# Side-chain requirements of a minibinder directed at Group-specific protein

The target, Group-specific protein, has the sequence: MSYGYGHPPKKCFEHHNETLSTGVLRRHSATLFLTVEAMNVDPDDTRRVTVEMFDWSSGSPVLLPLIDPSTQTLPPNRYVTFRSAALPPALFAYEVRIIRPKDRDVVTNVFGLSAIVFNPQEGNNVLQHDLAKLDFK

The starting design is an 88-residue minibinder: SRRLRSREEALELLREAVASGSDEDIEAFLRSLEASPDIMEESLRRAEEEALAGGEGSHEAWLLLSALSLLLFNSPASAIRFIKAYGQ

Backbone model:
Amino acid sequence: MSYGYGHPPKKCFEHHNETLSTGVLRRHSATLFLTVEAMNVDPDDTRRVTVEMFDWSSGSPVLLPLIDPSTQTLPPNRYVTFRSAALPPALFAYEVRIIRPKDRDVVTNVFGLSAIVFNPQEGNNVLQHDLAKLDFK
Amino acid sequence: SRRLRSREEALELLREAVASGSDEDIEAFLRSLEASPDIMEESLRRAEEEALAGGEGSHEAWLLLSALSLLLFNSPASAIRFIKAYGQ
């Protein structure tokens, strides 16, 4: 590592992730898929983002591994889509968690879709500003 | 991989691939879908309708819809892993 004046080491910035969450969403009956659109506006550097889904239908969270790959690199000045398999018919309460670097160059929006082509389903969309930060000890 | 003649043939191949559980058989199924774009498109549209409807065959419709989505938007490896994990 090398230090610049007033500039923290790049490795330290790259190690600081946060976990954002939609909270528990009630599934609209027409929602078939879940996507996350993740963009990186840094002109030079990549970012890494992980997206996980949880089934809360029992009242407690169970990992729902519908998104594969769940971790992707975001190239400079590009977006990447995380797209789930179809939601299971019995799923009625779910959560999306996004693990991403703490910086403003990455923006992530969550969409529930009612078709395989992009068709957002009202009530199952959570834009970046509405995501809650989870603080794990 | 051979061209499929119908959606029913696609479902039969899916059932056979699930029963065998082998990556090779699942991959052959996926390649047959790719070789049959008209059947793949019909299967996609009908699977969306059938998965929403529920009832008998909804698990197969869900499995097919998921496999197609993963094949089209993710990767063949993702589709194989999904079919192995949820095919039963």
């Amino acid at each position: 590592m090398s230090y610049g004046y007033g500039h923290p080491p790049k490795k330290c910035f790259e190690h600081h992730n946060e976990t954002l969450s939609t909270g528990v969403l009630r599934r609209h009956s027409a929602t078939l898929f879940l996507t996350v659109e993740a963009m990186n506006v840094d002109p030079d550097d990549t970012r890494r983002v992980t997206v996980e889904m949880f089934d809360w239908s029992s009242g407690s969270p169970v990992l729902l591994p519908l998104i594969d790959p769940s971790t992707q690199t975001l190239p400079p000045n590009r977006y990447v889509t995380f797209r789930s398999a179809a939601l299971p018919p019995a799923l009625f309460a779910y959560e999306v968690r996004i693990i991403r670097p703490k910086d403003r160059d990455v923006v992530t929006n969550v969409f529930g879709l009612s078709a395989i082509v992009f068709n957002p389903q009202e009530g199952n969309n959570v834009l970046q500003h509405d995501l809650a930060k989870l603080d794990f000890k | 991989s051979r061209r499929l003649r119908s959606r029913e043939e696609a479902l039969e191949l899916l059932r056979e691939a699930v029963a065998s559980g082998s990556d090779e058989d699942i991959e052959a199924f996926l390649r047959s879908l790719e070789a049959s774009p008209d059947i793949m498109e019909e299967s996609l549209r009908r699977a969306e309708e059938e998965a929403l409807a529920g009832g008998e065959g909804s698990h197969e419709a869900w499995l097919l819809l998921s496999a197609l989505s993963l094949l089209l938007f993710n990767s063949p490896a993702s589709a194989i892993r999904f079919i192995k994990a949820y095919g039963q």

The site combines the target's strand residues L32, F33 and R83 with several loops. Target L32, F33 and I116 offer a hydrophobic surface, the segment from A85 to P89 presents nonpolar side chains and accessible backbone, and D68 and R83 supply charge. Helix 4 of the binder makes most of the contacts, flanked by helix 3 near target L32 and I116 and by helix 5 near target D68.

All structures and effects on binding described here come from calculation, not from experiment. Each design is made from, and compared with, the best sequence up to that point, called the baseline. Substitutions always refer to the binder.

(1) R81M, in helix 5, decreases predicted affinity, and the starting design remains the baseline. The arginine forms a salt bridge with target D68. Methionine keeps a long, flexible side chain but has no charge to offer the carboxylate, and the binder can no longer be placed reliably on the target. Loss of the charge pair is the likely cause.

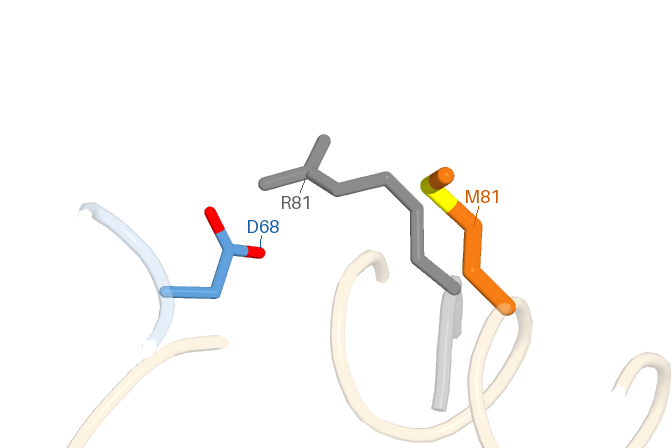
R81M beside target D68, with the old side chain in gray, the new one in orange and the target in blue. Throughout, dashed lines are the polar contacts of just the one model drawn; the description keeps to bonds found in a majority of the models.

(2) A51V, in helix 3, is favored by the calculation and enters the baseline. Alanine makes no consistent contact with the target, whereas the branched valine reaches target L32. The added methyl groups probably extend the nonpolar cover that binder E48 and L52 already give this leucine.

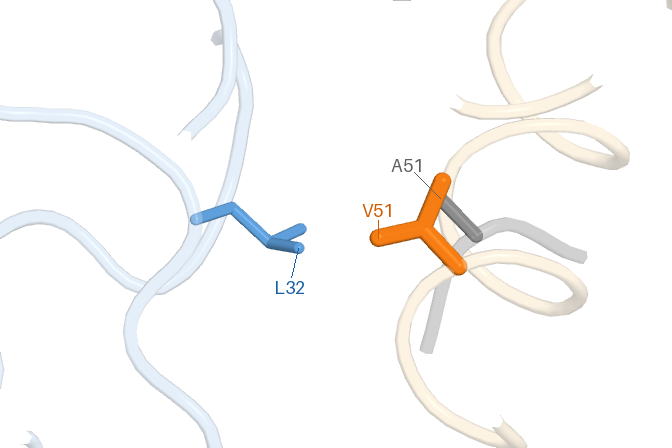
The A51V substitution, shown with target L32.

(3) With N74S, in helix 4, predicted affinity increases, and the serine is carried forward. Asparagine hydrogen-bonds to the backbone of target D68 and R83, while serine keeps only the bond to D68. Nearby, binder S69 exchanges its hydrogen bond to target R83 for one to the backbone of target S84. Binder L65 loses a contact with target L32, and binder E48 regains one with target A115. The smaller side chain may let the helix settle differently, but these mixed changes do not clearly explain the gain.

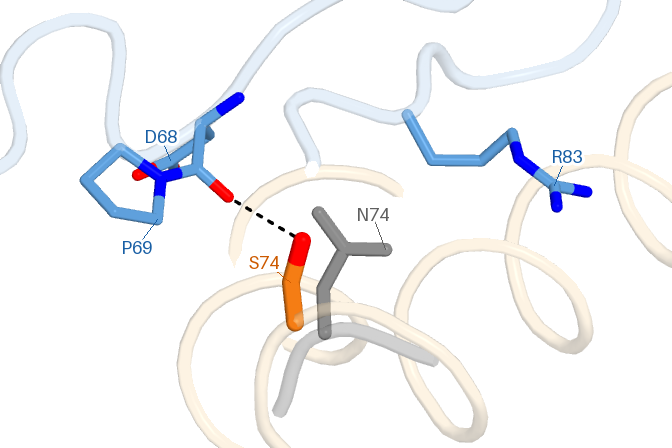
The N74S substitution, shown with target D68, P69 and R83.

(4) L65F, in helix 4, is strongly disfavored by the calculation. The leucine lies against target F33 and A86, and with phenylalanine in its place no dependable model of the complex emerges. Both side chains are hydrophobic, so the difficulty is presumably one of shape, with a rigid ring unable to fit where a branched aliphatic group does.

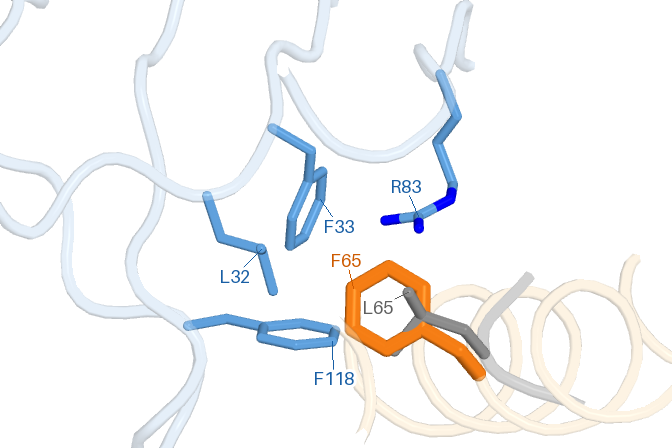
L65F with target L32, F33, R83 and F118, the previous binder being superimposed on the new pose.

(5) E48D, in helix 3, leaves predicted affinity essentially unchanged and is not adopted. Glutamate rests against target L32 and A115 and hydrogen-bonds to the backbone of target I116. Aspartate, one methylene shorter, holds no persistent contact. Binder L44 shifts from target I116 to F33, A115 and F118, while binder L52 and L65 lose target L32 and F33, respectively. Either the new contacts offset the losses, or the glutamate contributes less than its interactions suggest.

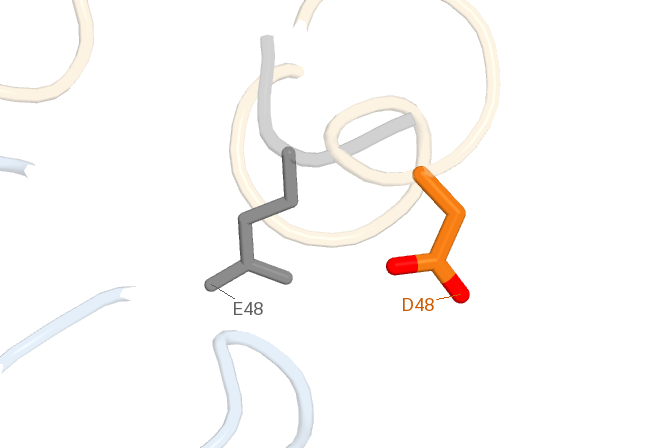
E48D, with the previous binder superimposed on the new pose and no target residue near enough to be drawn.

(6) L70A, in helix 4, brings a large decrease in predicted affinity. The leucine contacts target A85, and once it is cut back to a methyl group the binding mode becomes uncertain. Since the target residue is itself small, the binder probably has to supply the nonpolar volume that fills the space between them.

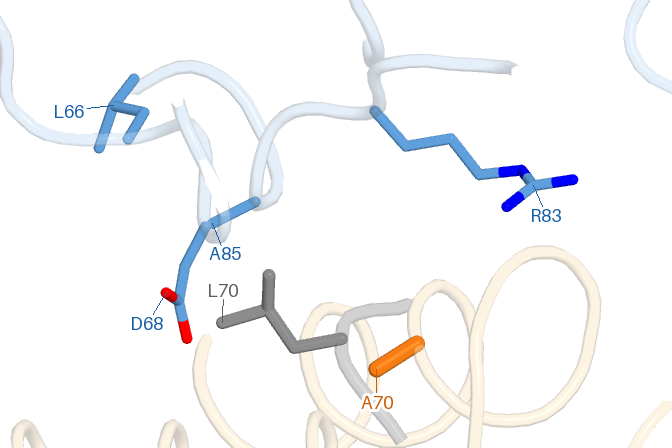
The L70A substitution, shown with target L66, D68, R83 and A85.

(7) E48Y, in helix 3, is heavily disfavored by the calculation. The glutamate's contacts with target L32, A115 and I116 give way to a complex too uncertain to interpret. Aspartate gives up the same contacts at no evident cost, so poor accommodation of the bulky ring, or perhaps removal of the negative charge, is a likelier explanation than their loss.

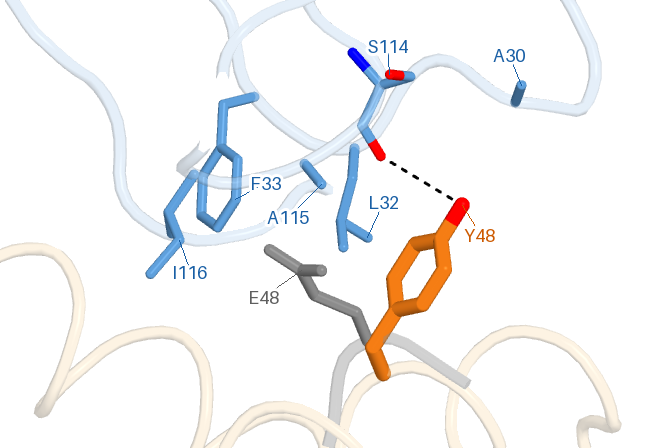
The E48Y substitution, shown with target A30, L32, F33, S114, A115 and I116.

(8) This design combines W62M and S66I in helix 4 with Y86V in helix 5, and predicted affinity decreases sharply. In the baseline, binder W62 hydrogen-bonds to the backbone of target A86 and L87 and lies against A86, P88 and P89. Binder S66 meets target A85 and bonds to the backbone of target A86, whereas binder Y86 only grazes target P65. The variant has no well-defined placement. Neither the methionine nor the isoleucine side chain can reproduce those hydrogen bonds, but the effect cannot be assigned to any one substitution.

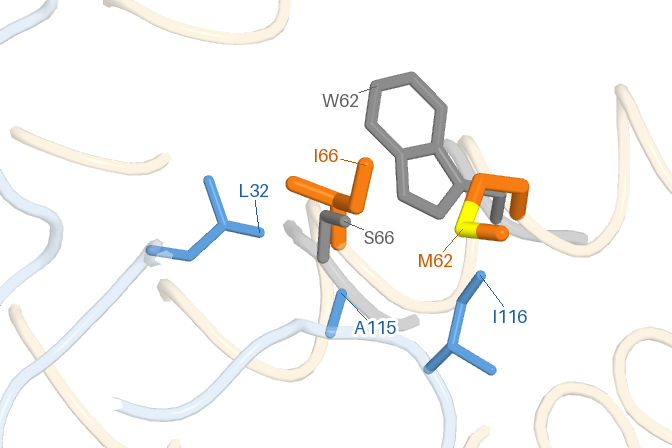
W62M and S66I with target L32, A115 and I116, the previous binder being superimposed on the new pose.

(9) S66F, in helix 4, greatly decreases predicted affinity. Serine sits against target A85, close enough to hydrogen-bond to the backbone of target A86. Phenylalanine removes the hydroxyl and adds a large ring, and the calculation finds no convincing arrangement of the two proteins. The helix probably approaches the target loop too closely here to admit such bulk.

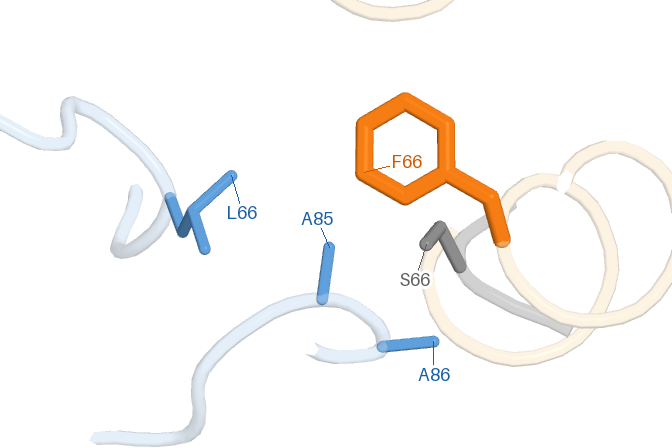
The S66F substitution, shown with target L66, A85 and A86.

(10) W62F, in helix 4, is strongly disfavored by the calculation. Tryptophan both covers target A86, P88 and P89 and hydrogen-bonds to the backbone of that loop, while the phenylalanine variant cannot be positioned with confidence. Aromatic character alone thus appears insufficient. The indole NH, the larger ring surface or both may be required.

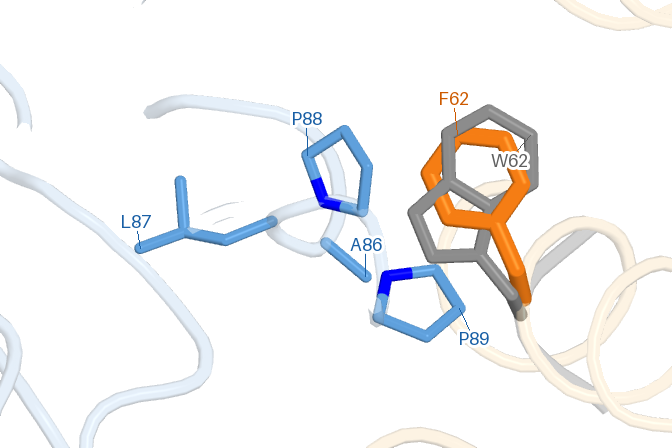
The W62F substitution, shown with target A86, L87, P88 and P89.

(11) When L13F in helix 1 accompanies W62Y and L65Y in helix 4, predicted affinity decreases steeply. Binder L13 has no regular contact with the target, but W62 engages the target's A86 to P89 loop and L65 meets target F33 and A86. No reliable complex is obtained. The result is consistent with the single phenylalanine substitutions at binder positions 62 and 65, although this design does not separate the contributions.

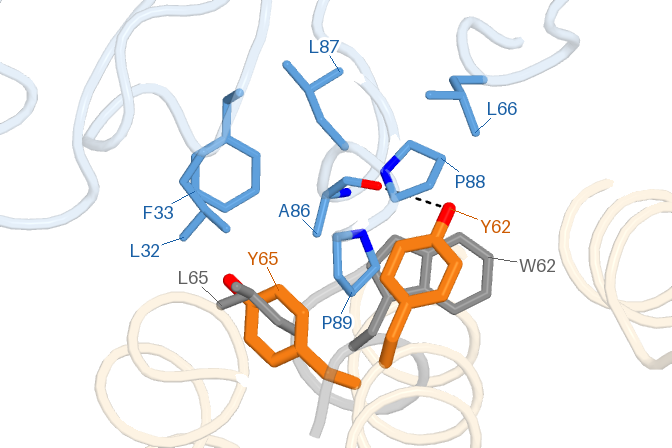
W62Y and L65Y, shown with target L32, F33, L66 and the segment from A86 to P89.

(12) S66W, in helix 4, is disfavored by a wide margin in the calculation. The serine that adjoins target A85 and bonds to the backbone of target A86 is replaced by the largest side chain, and the binder's position becomes indeterminate. As with phenylalanine, crowding and loss of the hydroxyl are both plausible causes.

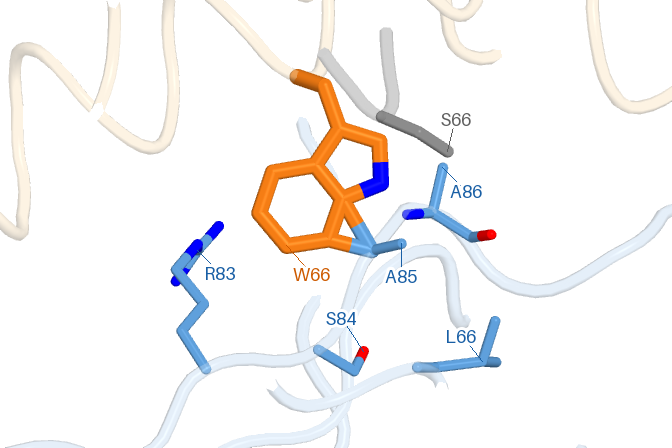
The S66W substitution, shown with target L66, R83, S84, A85 and A86.

(13) L44A, in helix 3, increases predicted affinity and joins A51V and N74S in the baseline. Leucine lies against target I116, which alanine only brushes, and binder L72 now comes into contact with that isoleucine. Removing bulk from helix 3 may allow target I116 to sit more comfortably against helix 4. A side chain that touches the target is therefore not necessarily the best occupant of its position.

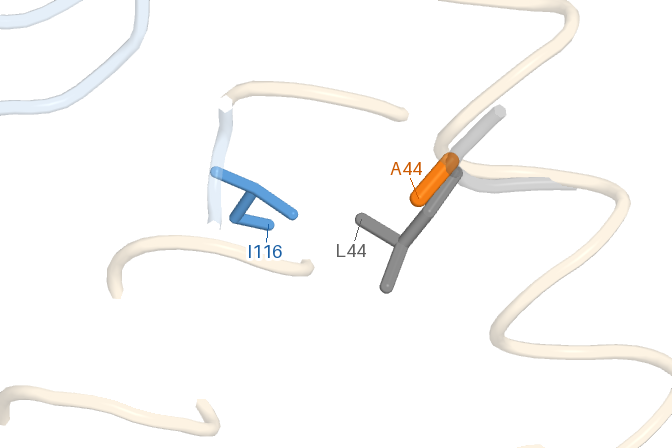
The L44A substitution, shown with target I116.

(14) For L65E, in helix 4, the decrease in predicted affinity is large. The substitution puts a carboxylate where leucine meets target F33 and A86, and the modelled complex is no longer trustworthy. Burying a charge against these nonpolar residues would be expected to cost hydration without providing an ionic partner.

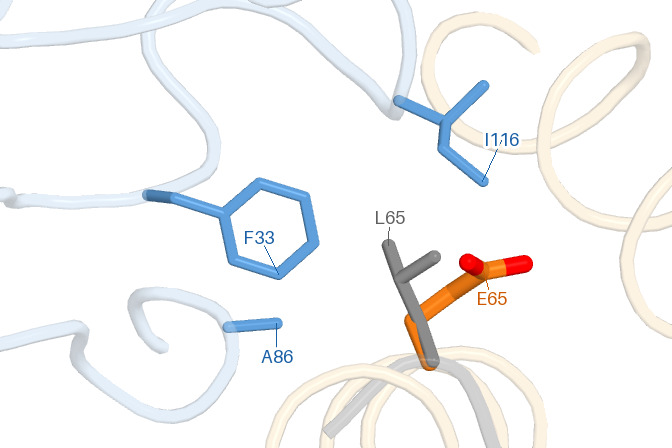
The L65E substitution, shown with target F33, A86 and I116.

(15) S58A, in helix 4, is about neutral in the calculation, and the baseline keeps its serine. Neither residue makes a lasting contact with the target in this comparison, which would explain why removing the hydroxyl matters so little.

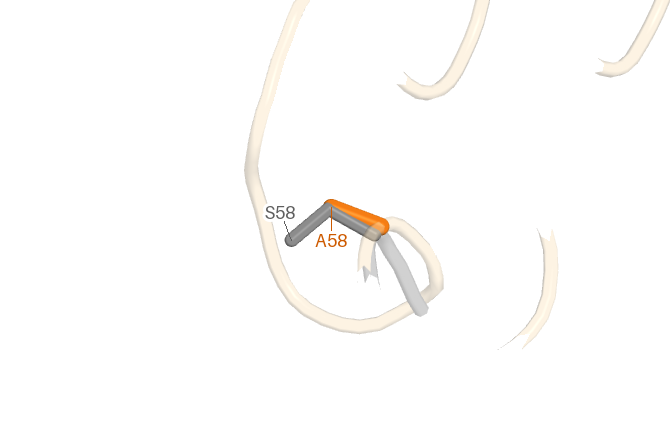
The S58A substitution, with no target residue near enough to be drawn.

(16) S69Q, in helix 4, greatly decreases predicted affinity. Serine contacts target F33 and I116 and hydrogen-bonds to the backbone of target S84, whereas glutamine retains only F33. Binder E48 and W62 also lose their hydrogen bonds to the backbone of target I116 and L87, respectively, and binder L72 parts from target I116. New contacts from binder V51 and S58 to target P89 evidently do not compensate. Such widespread changes suggest that the longer side chain displaces the binder from a close fit.

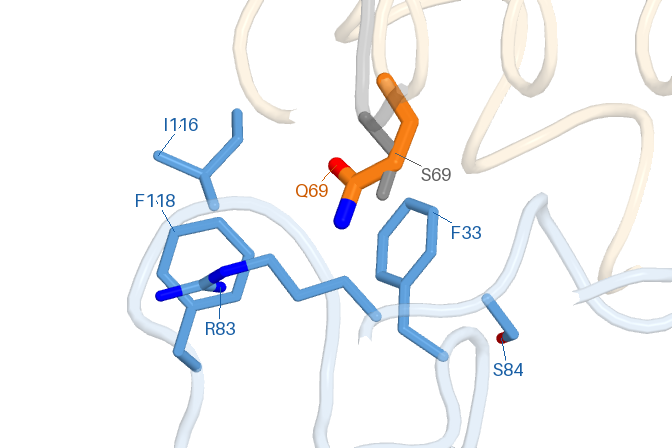
The S69Q substitution, shown with target F33, R83, S84, I116 and F118.

(17) This design combines L68I and the reversion S74N in helix 4 with A85R in helix 5. It is favored by the calculation and becomes the baseline. Binder position 68 only skims target I116 with either side chain. Binder N74 recovers its bond to the backbone of target R83, and binder R85 reaches target P65, where alanine had no stable contact. Binder S69 switches back from target S84 to R83, W62 trades its hydrogen bond to target L87 for packing, S58 meets target P89, and L72 leaves target I116. The arginine is a plausible contributor, particularly as serine is preferred at position 74 in design 3, but no substitution is isolated here.

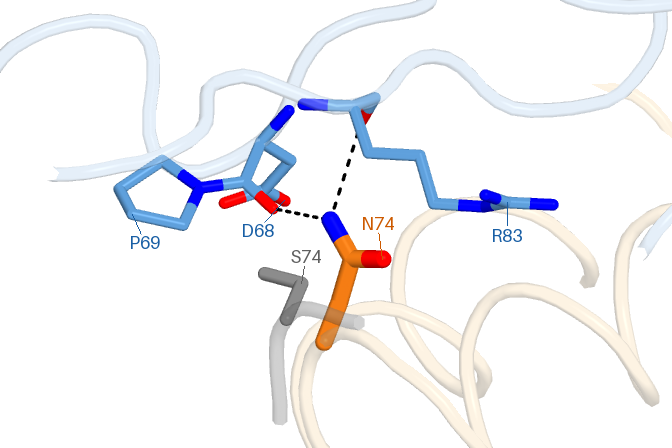
The S74N substitution, shown with target D68, P69 and R83.

(18) With R85P, in helix 5, predicted affinity decreases, so the arginine stays. Proline does not maintain the contact with target P65. The neighboring binder Y86 also loses target P65 and L66, and binder S58 loses target P89. Because proline lacks a backbone NH and restricts the main chain, it may distort the end of the helix in addition to shortening the side chain's reach.

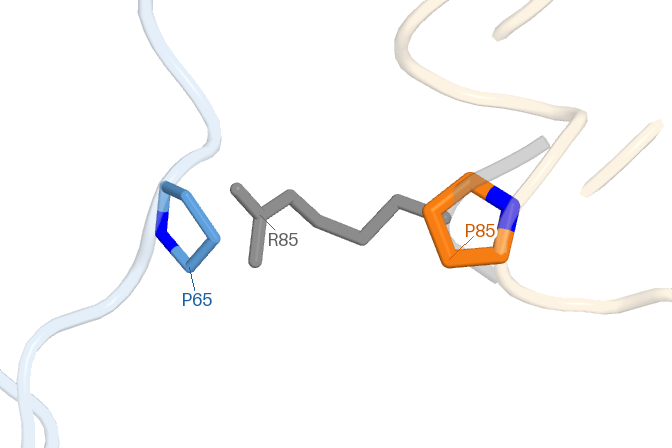
The R85P substitution, shown with target P65.

(19) S69T, L70S and F73Y, made together in helix 4, are strongly disfavored by the calculation. Threonine keeps the contacts with target F33 and I116 but not the hydrogen bond to target R83. Serine at position 70 scarcely reaches target A85, while tyrosine preserves the phenylalanine's contacts with target R83 and I116. Binder N74 also loses its bond to the backbone of target D68. Reduced packing at position 70 would agree with L70A, although the other substitutions may share responsibility.

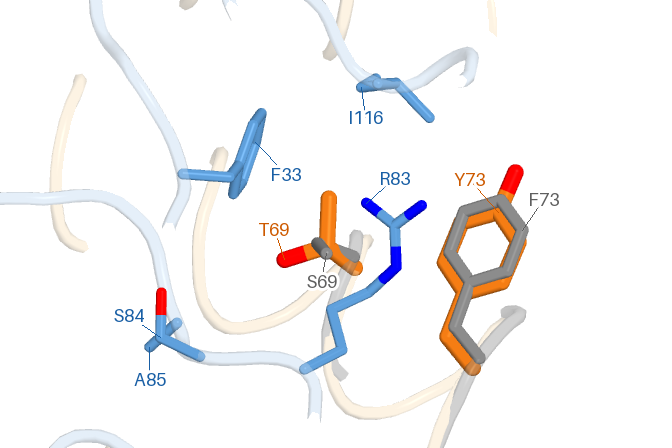
S69T and F73Y, shown with target F33, R83, S84, A85 and I116.

The best sequence overall is design 17, which differs from the start by L44A, A51V, L68I and A85R, position 74 having returned to asparagine. Its interface is modelled with confidence, and its predicted affinity is far higher than that of the starting design.

Its sequence is: SRRLRSREEALELLREAVASGSDEDIEAFLRSLEASPDIMEESARRAEEEVLAGGEGSHEAWLLLSAISLLLFNSPASAIRFIKRYGQ

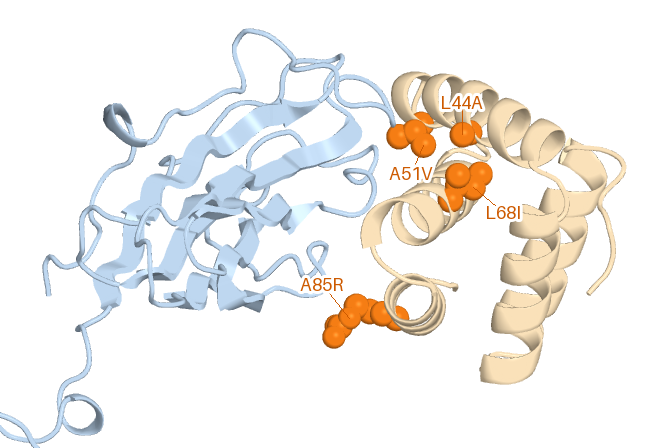
The whole final complex, with the target in pale blue, the binder in pale orange and the side chains that differ from the start as orange spheres.

Taken together, the predictions favor an interface carried by helix 4, with side chains closely matched to the available space. They favor tryptophan at binder position 62, where it offers both ring surface and hydrogen bonding to the target's A86 to P89 loop. Leucine is preferred at 65, against target F33 and A86, and at 70, against target A85. Small, hydrogen-bonding serines suit positions 66 and 69. Binder F73 covers target R83 and I116 but is never varied alone, and either serine or asparagine at 74 can bond to the backbone of target D68.

On the flanks, the calculation favors valine at binder position 51 beside target L32, a small residue at 44 near target I116, and a positive charge at 81 opposite target D68. Arginine at 85, against target P65, belongs to the best combination, while alanine at 58 and aspartate at 48 make little difference. The predictions argue against aromatic bulk at 48, 65 or 66, a smaller ring at 62, a carboxylate at 65, a longer side chain at 69, truncation at 70, loss of the charge at 81 and proline at 85.